# Mutating a nanobody against ferrous iron transport protein A

How does an antibody loop grip a surface that mixes nonpolar side chains with charged ones? The site on ferrous iron transport protein A from Actinomadura spanned a helix, a short strand and nearby loops, with alanine, leucine and proline lying beside arginine and glutamine. A binder had to cover the nonpolar parts without stranding polar groups away from water.

Nothing here was measured: the structures were predicted, and each mutation's effect was inferred from a model's assessment of the interface.

Target sequence: MTAQTVTEQTTDEPETDKGVATIPGAQLRLGDVIDYPHGPAAITEMAALGYLTDALGPGSVVIKHARRAPRAIAGAQDVQVLLPRPREVA

Starting nanobody: QVQLQESGGGLVQAGGSLRLSCAASGRNAALLTMGWFRQAPGKEREFVAAVNALLGRTYYADSVKGRFTISRDNAKNTVFLQMNSLKPEDTAVYYCAGSDEALEDFYPSDFDYWGKGTQVTVSS

Predicted structure:
């Protein structure tokens, strides 16, 4: 009987290899990849609409993914994004 | 989460008018699309009207065009349905519905939030 120091091989799942962060909607950036149940999708466009701030709070945003309808995200809403995140725009 | 509350339903004679209101409350979801569906006894829920706040567009079922007008107060996240020239066929429970997406097609499955409904009864 030999002692094992080797980690057991696990069943790989692609999403766990890169990690996932939970961030508020106010911190989303272009290029962030949201971890949806039906598959991850990158943010290709973002806009702030003034009435969203009045209704939903500061940092609320409209986002767009390729081939999907634009979607509103409240600034305080928790969003799961894949790591690594895109670089901040200077 | 988001809660939708309708008001303004009631009993009215044919040819009359009613104004429905639906207020959205809650802090964690924006509604880019709000609208109305209705359901008469024994019938499927059907689309009535919607407003897409991102595009600034309104949409109506053919059966209500020219008689119903939808409007939205974005600051209050409230949608209104002005119903004129009411007919007995308009009798139904009217449901407010909302989506965080900017919709241009209006199937019930496209909406994530629903009110409890308000009864509209149009007597002949």
């Amino acid at each position: 009987m030999t002692a094992q120091t080797v980690t057991e091989q696990t069943t790989d799942e692609p999403e766990t290899d890169k990690g996932v962060a939970t961030i508020p909607g106010a911190q989303l950036r272009l290029g962030d990849v949201i971890d949806y149940p039906h598959g991850p999708a990158a943010i290709t466009e973002m806009a702030a609409l003034g009435y969203l701030t009045d209704a939903l709070g500061p940092g609320s945003v409209v986002i767009k993914h390729a081939r999907r309808a634009p979607r509103a995200i409240a600034g305080a809403q928790d969003v799961q994004v894949l790591l690594p995140r895109p670089r901040e725009v200077a | 989460q988001v809660q939708l509350q309708e008001s303004g339903g009631g009993l009215v004679q044919a040819g009359g008018s009613l104004r429905l209101s639906c207020a959205a409350s809650g802090r964690n979801a924006a509604l880019l699309t709000m609208g109305w569906f209705r359901q008469a006894p024994g019938k499927e829920r059907e689309f009535v009207a919607a407003v897409n706040a991102l595009l600034g567009r309104t949409y109506y079922a053919d059966s209500v065009k020219g008689r119903f007008t939808i409007s939205r107060d974005n600051a209050k996240n409230t949608v209104f349905l002005q119903m004129n020239s009411l007919k007995p066929e308009d009798t139904a429970v009217y449901y407010c519905a909302g989506s965080d997406e900017a919709l241009e097609d209006f199937y019930p499955s496209d909406f994530d939030y629903w009110g409890k409904g308000t009864q509209v009864t149009v007597s002949s």

Numbering runs sequentially along each chain and follows no antibody scheme. Every mutation was made in the nanobody and compared with the working design, the best one up to that point.

## Trial 1: asparagine in place of Asp100

Asp100, in CDR3, lay against the target's Arg71, formed a salt bridge with it and made a backbone hydrogen bond with target Ala72. With asparagine there, computed binding was essentially unchanged. The salt bridge disappeared while the other contacts stayed, suggesting that the charge was dispensable.

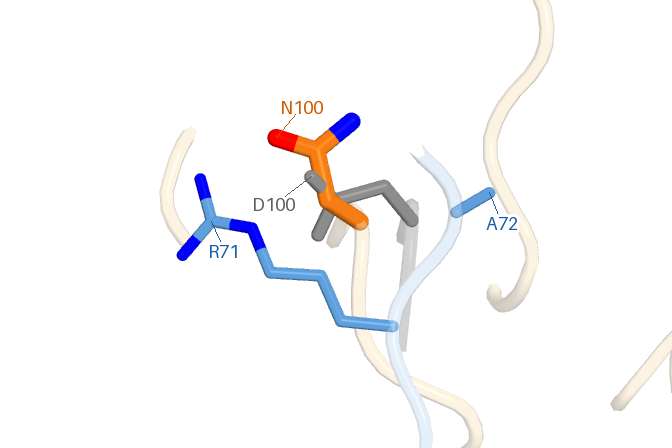
Asparagine (orange, new) in place of Asp100 (gray, old), with target residues Arg71 and Ala72 in blue. Here and below, any dashes link polar atoms that lie close in one sampled model; a bond that most other predictions lack is treated as absent in the text.

## Trial 2: glutamate in place of Leu32 and Leu54

Leu32 in CDR1 rested on the target's Arg71 and Ala72, and Leu54 in CDR2 on its Pro70. When both became glutamate, the predicted effect was negative, and the model could not place the nanobody reliably. Carboxylates are costly to bury against nonpolar atoms, a plausible cause, though neither mutation was tested alone.

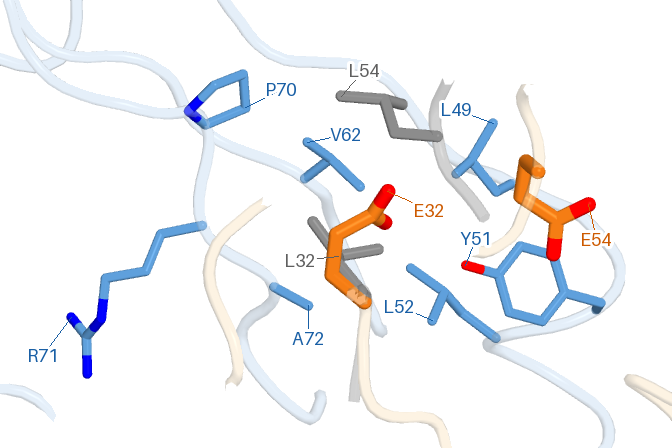
Glutamates in place of Leu32 and Leu54, overlaid on the earlier pose near target Pro70, Arg71 and Ala72.

## Trial 3: phenylalanine in place of Asp100

An aromatic ring replaced the aspartate that paired with target Arg71. This variant underperformed in silico and had no dependable binding geometry. Since losing the charge had been tolerated, the ring's bulk or lack of polarity was the likelier problem.

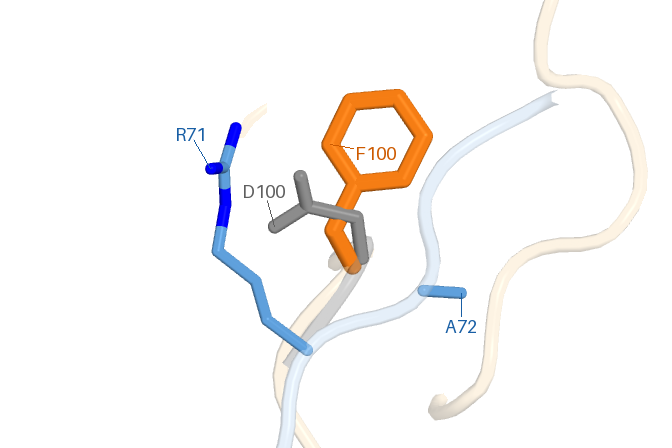
Phenylalanine in place of Asp100, overlaid on the earlier pose beside target Arg71 and Ala72.

## Trial 4: tryptophan in place of Asp100

The same aspartate, beside target Arg71 and Ala72, gave way to tryptophan. Computed binding went down, and the pose was again uncertain. Aromatic rings can stack on arginine, but this position apparently did not accommodate one.

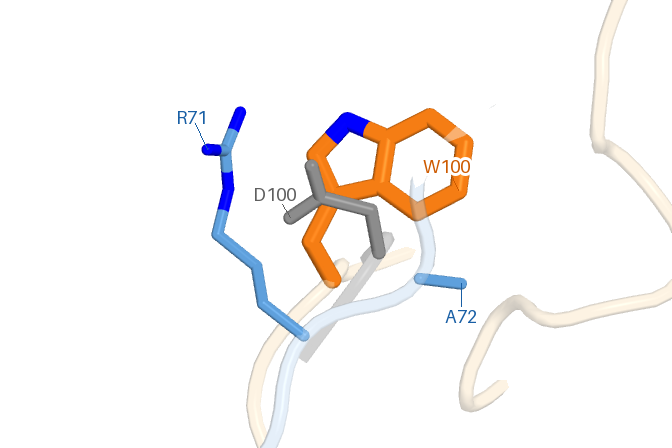
Tryptophan in place of Asp100, superposed on the earlier pose with target Arg71 and Ala72.

## Trial 5: tryptophan in place of Glu101

One step along CDR3, Glu101 only grazed the target's Ala69, Pro70 and Arg71. With tryptophan, the nanobody was more likely to bind, by the model, and this became the working design. The indole lay against target Tyr36, His65, Arg68, Ala69 and Arg71. Aromatic neighbors and the flat ends of arginines suit a broad ring, which probably covered surface that glutamate had left unused.

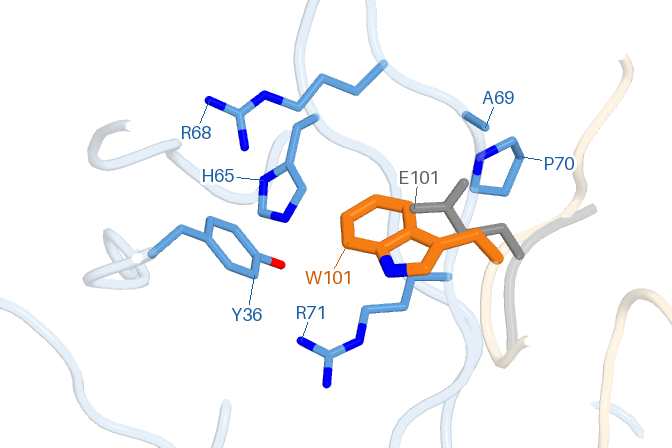
Tryptophan in place of Glu101, among target Tyr36, His65, Arg68, Ala69, Pro70 and Arg71.

## Trial 6: aspartate in place of Asn28, tryptophan in place of Leu32

In CDR1, Asn28 brushed target Ala74, while Leu32 sat on target Arg71 and Ala72. The double mutant underperformed badly in silico, leaving no trustworthy complex. Tryptophan may have crowded the space leucine filled, but this trial alone could not separate the mutations.

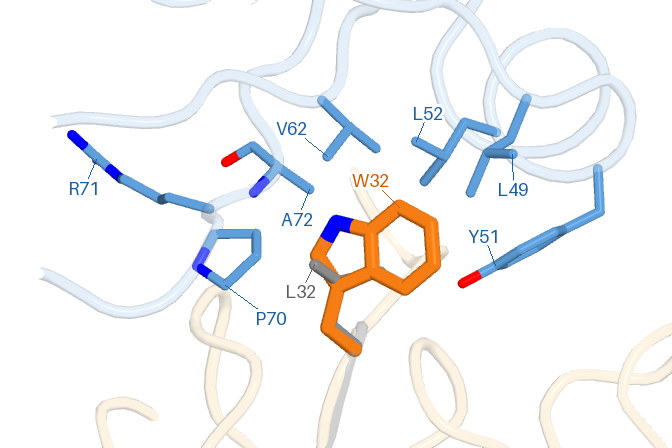
Tryptophan in place of Leu32, overlaid on the earlier pose near target Tyr51, Pro70, Arg71 and Ala72.

## Trial 7: valine in place of Ala29

Ala29 in CDR1 made only glancing contact with Leu56 on the target's helix. Valine sent computed binding sharply down, with no settled pose. So faint a contact does not explain this; perhaps the branched side chain disturbed the loop's shape.

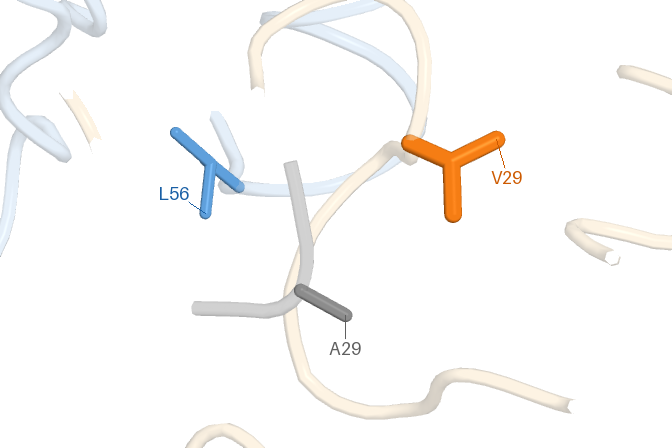
Valine in place of Ala29, laid onto the earlier pose near target Leu56.

## Trial 8: aspartate in place of Asn28

Asn28, at the fringe of target Ala74, was now changed by itself. The predicted effect was neutral, and the working design stayed as it was. Aspartate leaned on target Gln77 to no evident advantage. Its harmlessness here pointed to tryptophan at position 32 as the likely cause of the loss in trial 6.

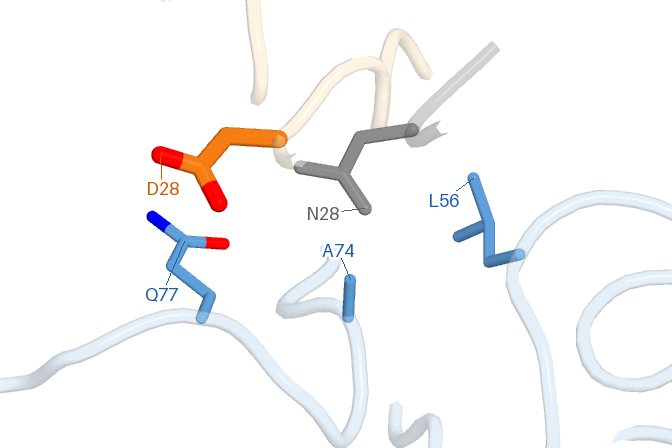
Aspartate in place of Asn28, with target Leu56, Ala74 and Gln77.

## Trial 9: lysine in place of Leu32, serine in place of Asp100

Leu32 covered target Arg71 and Ala72, and in the tryptophan-bearing working design Asp100 retained only its backbone hydrogen bond to that Ala72. With lysine and serine, the nanobody was far less likely to bind, by the model, which found no convincing arrangement. A positive charge beside the target's arginine could be unfavorable, although serine's share remained unknown.

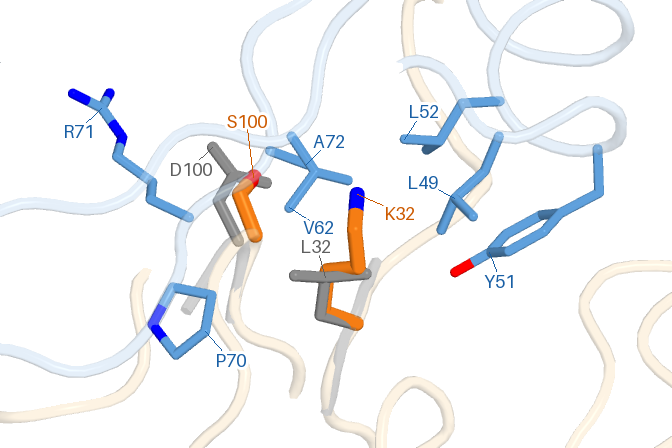
Lysine in place of Leu32 and serine in place of Asp100, overlaid on the earlier pose near target Pro70, Arg71 and Ala72.

## Trial 10: alanine in place of Asn28, glycine in place of Leu32

Both side chains were cut back, Asn28 from its light touch on target Ala74 and Leu32 from its seat on target Arg71 and Ala72. The predicted effect was strongly negative, and the docking became unreliable. Glycine would remove leucine's nonpolar cover and loosen the loop, a reasonable explanation that the pairing left unproven.

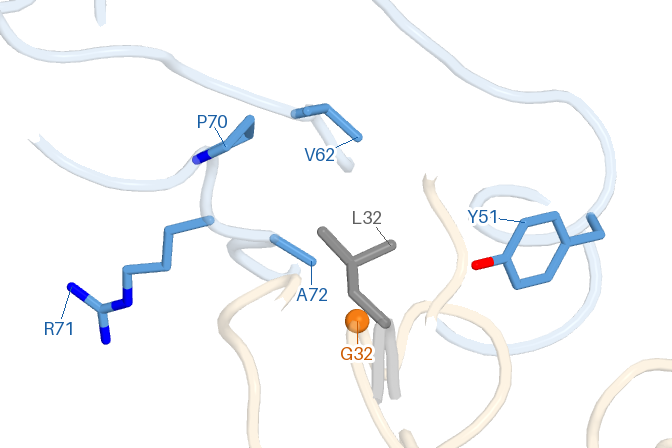
Glycine in place of Leu32, superposed on the earlier pose near target Pro70, Arg71 and Ala72.

## Trial 11: glutamine in place of Asp100

Asp100 was still holding target Ala72 through its backbone alone. The glutamine variant outperformed the working design in silico and replaced it. Gln100 kept that backbone bond and added hydrogen bonds to target Arg71 and Gln77. Being a methylene longer than aspartate or asparagine, it probably brought its amide within reach of both partners.

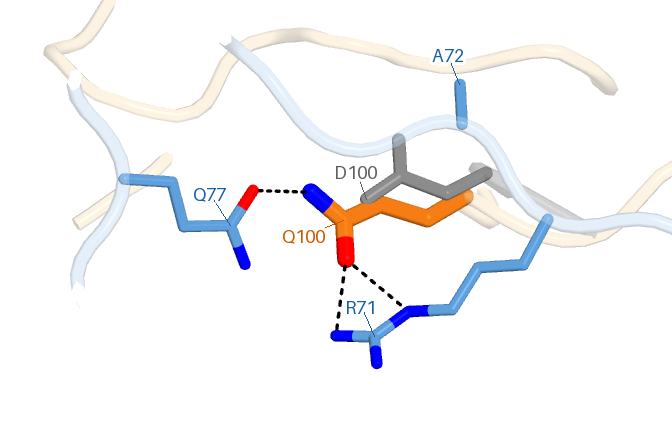
Glutamine in place of Asp100, with target Arg71, Ala72 and Gln77.

## Trial 12: valine in place of Ala29

Valine was tried again at Ala29, which still only skimmed target Leu56, now with Gln100 present. Computed binding fell steeply, and no credible pose emerged. The repeat supported a constraint within CDR1, though the contacts did not reveal one.

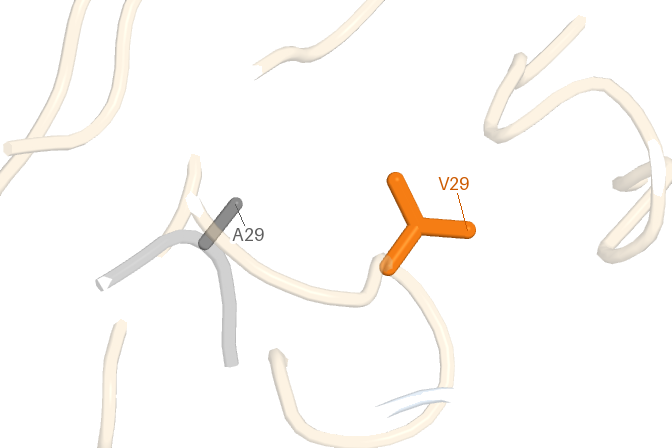
Valine in place of Ala29, overlaid on the earlier pose, with no target residue close enough to draw.

## Trial 13: valine in place of Ala29, glutamate in place of Asp112

The mutation at Ala29, near target Leu56, was combined with one at Asp112, a CDR3 residue without lasting target contact. The pair greatly underperformed in silico, and the model could not settle on a complex. Valine alone had caused a large loss, so little could be learned about the glutamate.

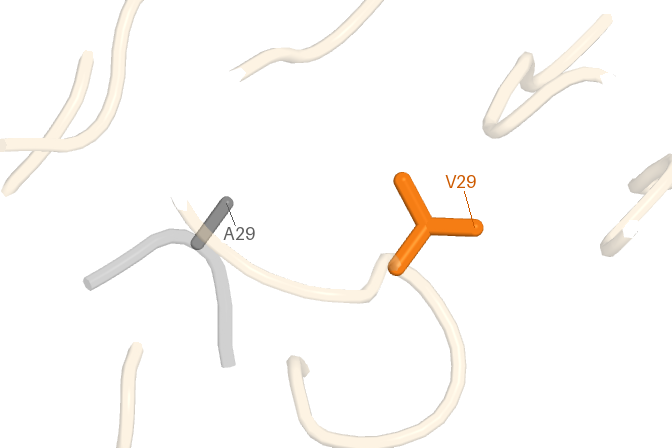
Valine in place of Ala29 in the double mutant, overlaid on the earlier pose, with no target residue near enough to show.

## Trial 14: leucine in place of Gln100

Gln100 hydrogen-bonded to target Arg71 and Gln77 and to the backbone of target Ala72. Leucine's predicted effect was heavily negative. It still rested against the arginine, but the hydrogen bonds were gone, including the backbone one. Because leucine is similar in size to glutamine, polarity seemed to be what mattered, in keeping with the aromatic variants here.

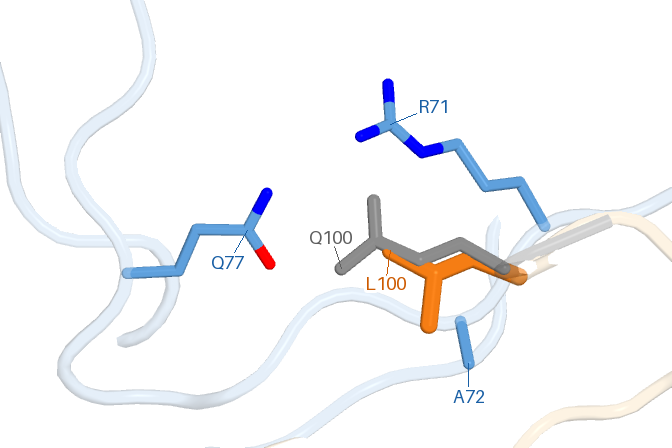
Leucine in place of Gln100, beside target Arg71, Ala72 and Gln77.

## Trial 15: phenylalanine in place of Ala30

Ala30 in CDR1 nestled among the target's Leu56, Ala72 and Ala74. Phenylalanine made binding much less likely, by the model, and left the pose in doubt. The neighbors were suitably nonpolar, but a space fitted to a methyl group probably could not take a ring.

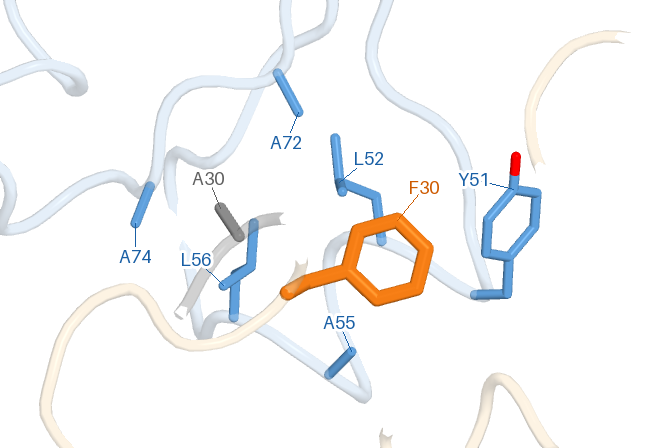
Phenylalanine in place of Ala30, overlaid on the earlier pose near target Leu52, Leu56, Ala72 and Ala74.

## Trial 16: tyrosine in place of Ala102

Ala102 in CDR3 lay on target Pro70 and shared a backbone hydrogen bond with it. With tyrosine, computed binding dropped a long way. The nanobody adopted a different pose, in which Tyr102 contacted target Leu52, Leu56 and Ala72 and bonded to that alanine's backbone. The ring presumably did not fit the original arrangement, and its new contacts did not compensate.

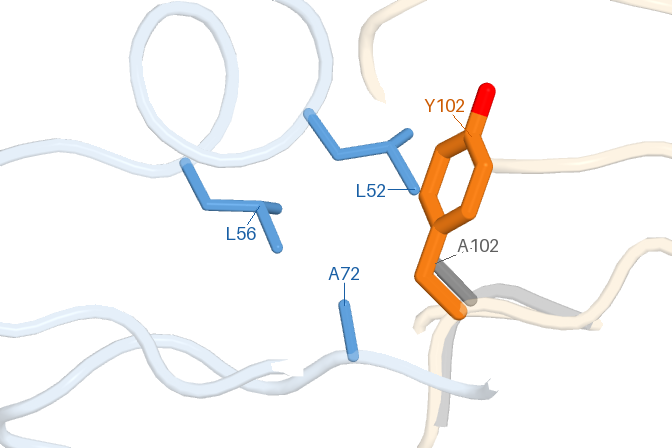
Tyrosine in place of Ala102, with the old binder laid onto the new pose near target Leu52, Leu56 and Ala72.

## Trial 17: tyrosine in place of Leu31

Leu31 in CDR1 had only marginal contact with target Leu56. The tyrosine variant underperformed by a wide margin in silico and could not be positioned with confidence. The contacts offered little explanation, although leucine may have helped support the loop.

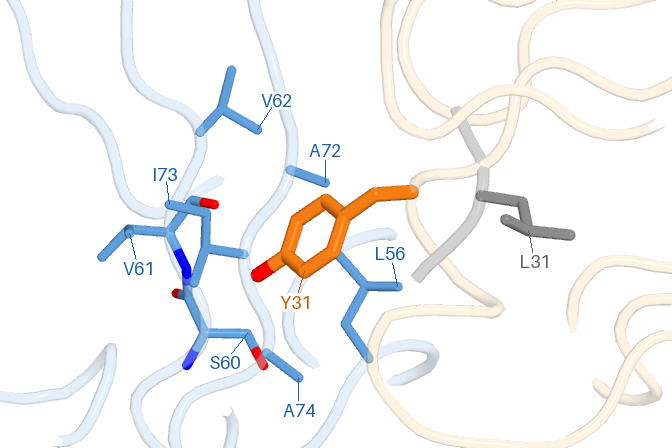
Tyrosine in place of Leu31, overlaid on the earlier pose near target Leu56, Val62, Ala72 and Ile73.

## Trial 18: tryptophan in place of Arg27, glycine in place of Asn28

In CDR1 of the working design, Arg27 hydrogen-bonded to the backbone of target Ala76, and Asn28 rested against target Gln77. Together, the mutations had a positive predicted effect and were kept. Trp27 spread over target Leu56, Ala74 and Gln77, while Gly28 made no persistent contact. The nanobody's Ala29 took over contact with target Leu56 from Ala30. The indole may have covered more nonpolar surface while glycine let the loop adjust, but neither could be credited separately.

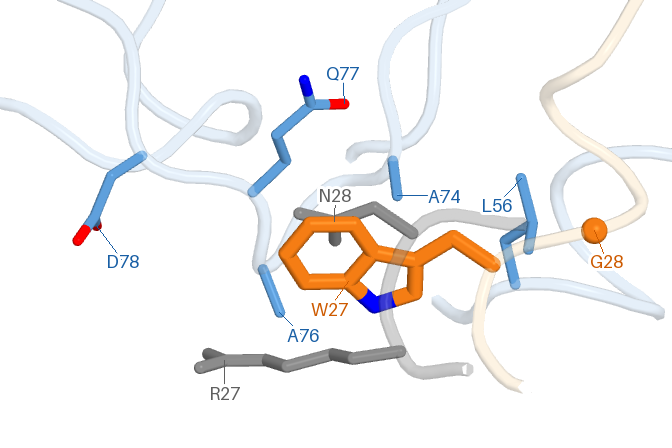
Tryptophan in place of Arg27 and glycine in place of Asn28, with the old binder laid onto the new pose near target Leu56, Ala74, Ala76 and Gln77.

## The final design

The best design overall carried Trp27, Gly28, Gln100 and Trp101. It far outperformed the starting nanobody in silico, and its interface was predicted with confidence.

Final sequence: QVQLQESGGGLVQAGGSLRLSCAASGWGAALLTMGWFRQAPGKEREFVAAVNALLGRTYYADSVKGRFTISRDNAKNTVFLQMNSLKPEDTAVYYCAGSQWALEDFYPSDFDYWGKGTQVTVSS

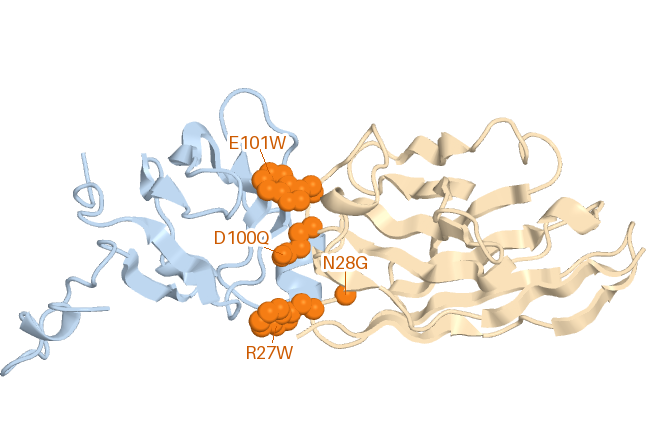
The final complex, with the target pale blue, the nanobody pale orange and side chains that differ from the start as orange spheres.

## What this target wants from a binder

The predictions favored an interface centered on the target's Pro70, Arg71 and Ala72, with backbone hydrogen bonds from nanobody positions 100 and 102. Position 100 did best with glutamine, polar and long enough to reach target Arg71 and Gln77; leucine and aromatic rings were disfavored. Leucines at nanobody positions 32 and 54 covered the same stretch. Every variant replacing either lost computed binding, though always with two mutations present.

Large rings were favored on the flanks: nanobody Trp101 against target Tyr36, His65 and the nearby arginines, and Trp27, together with Gly28, over target Leu56, Ala74 and Gln77. Elsewhere, the model favored keeping alanine at nanobody positions 29, 30 and 102 and leucine at 31. Extra bulk at those positions was predicted to be costly, even where the original residue had scarcely met the target.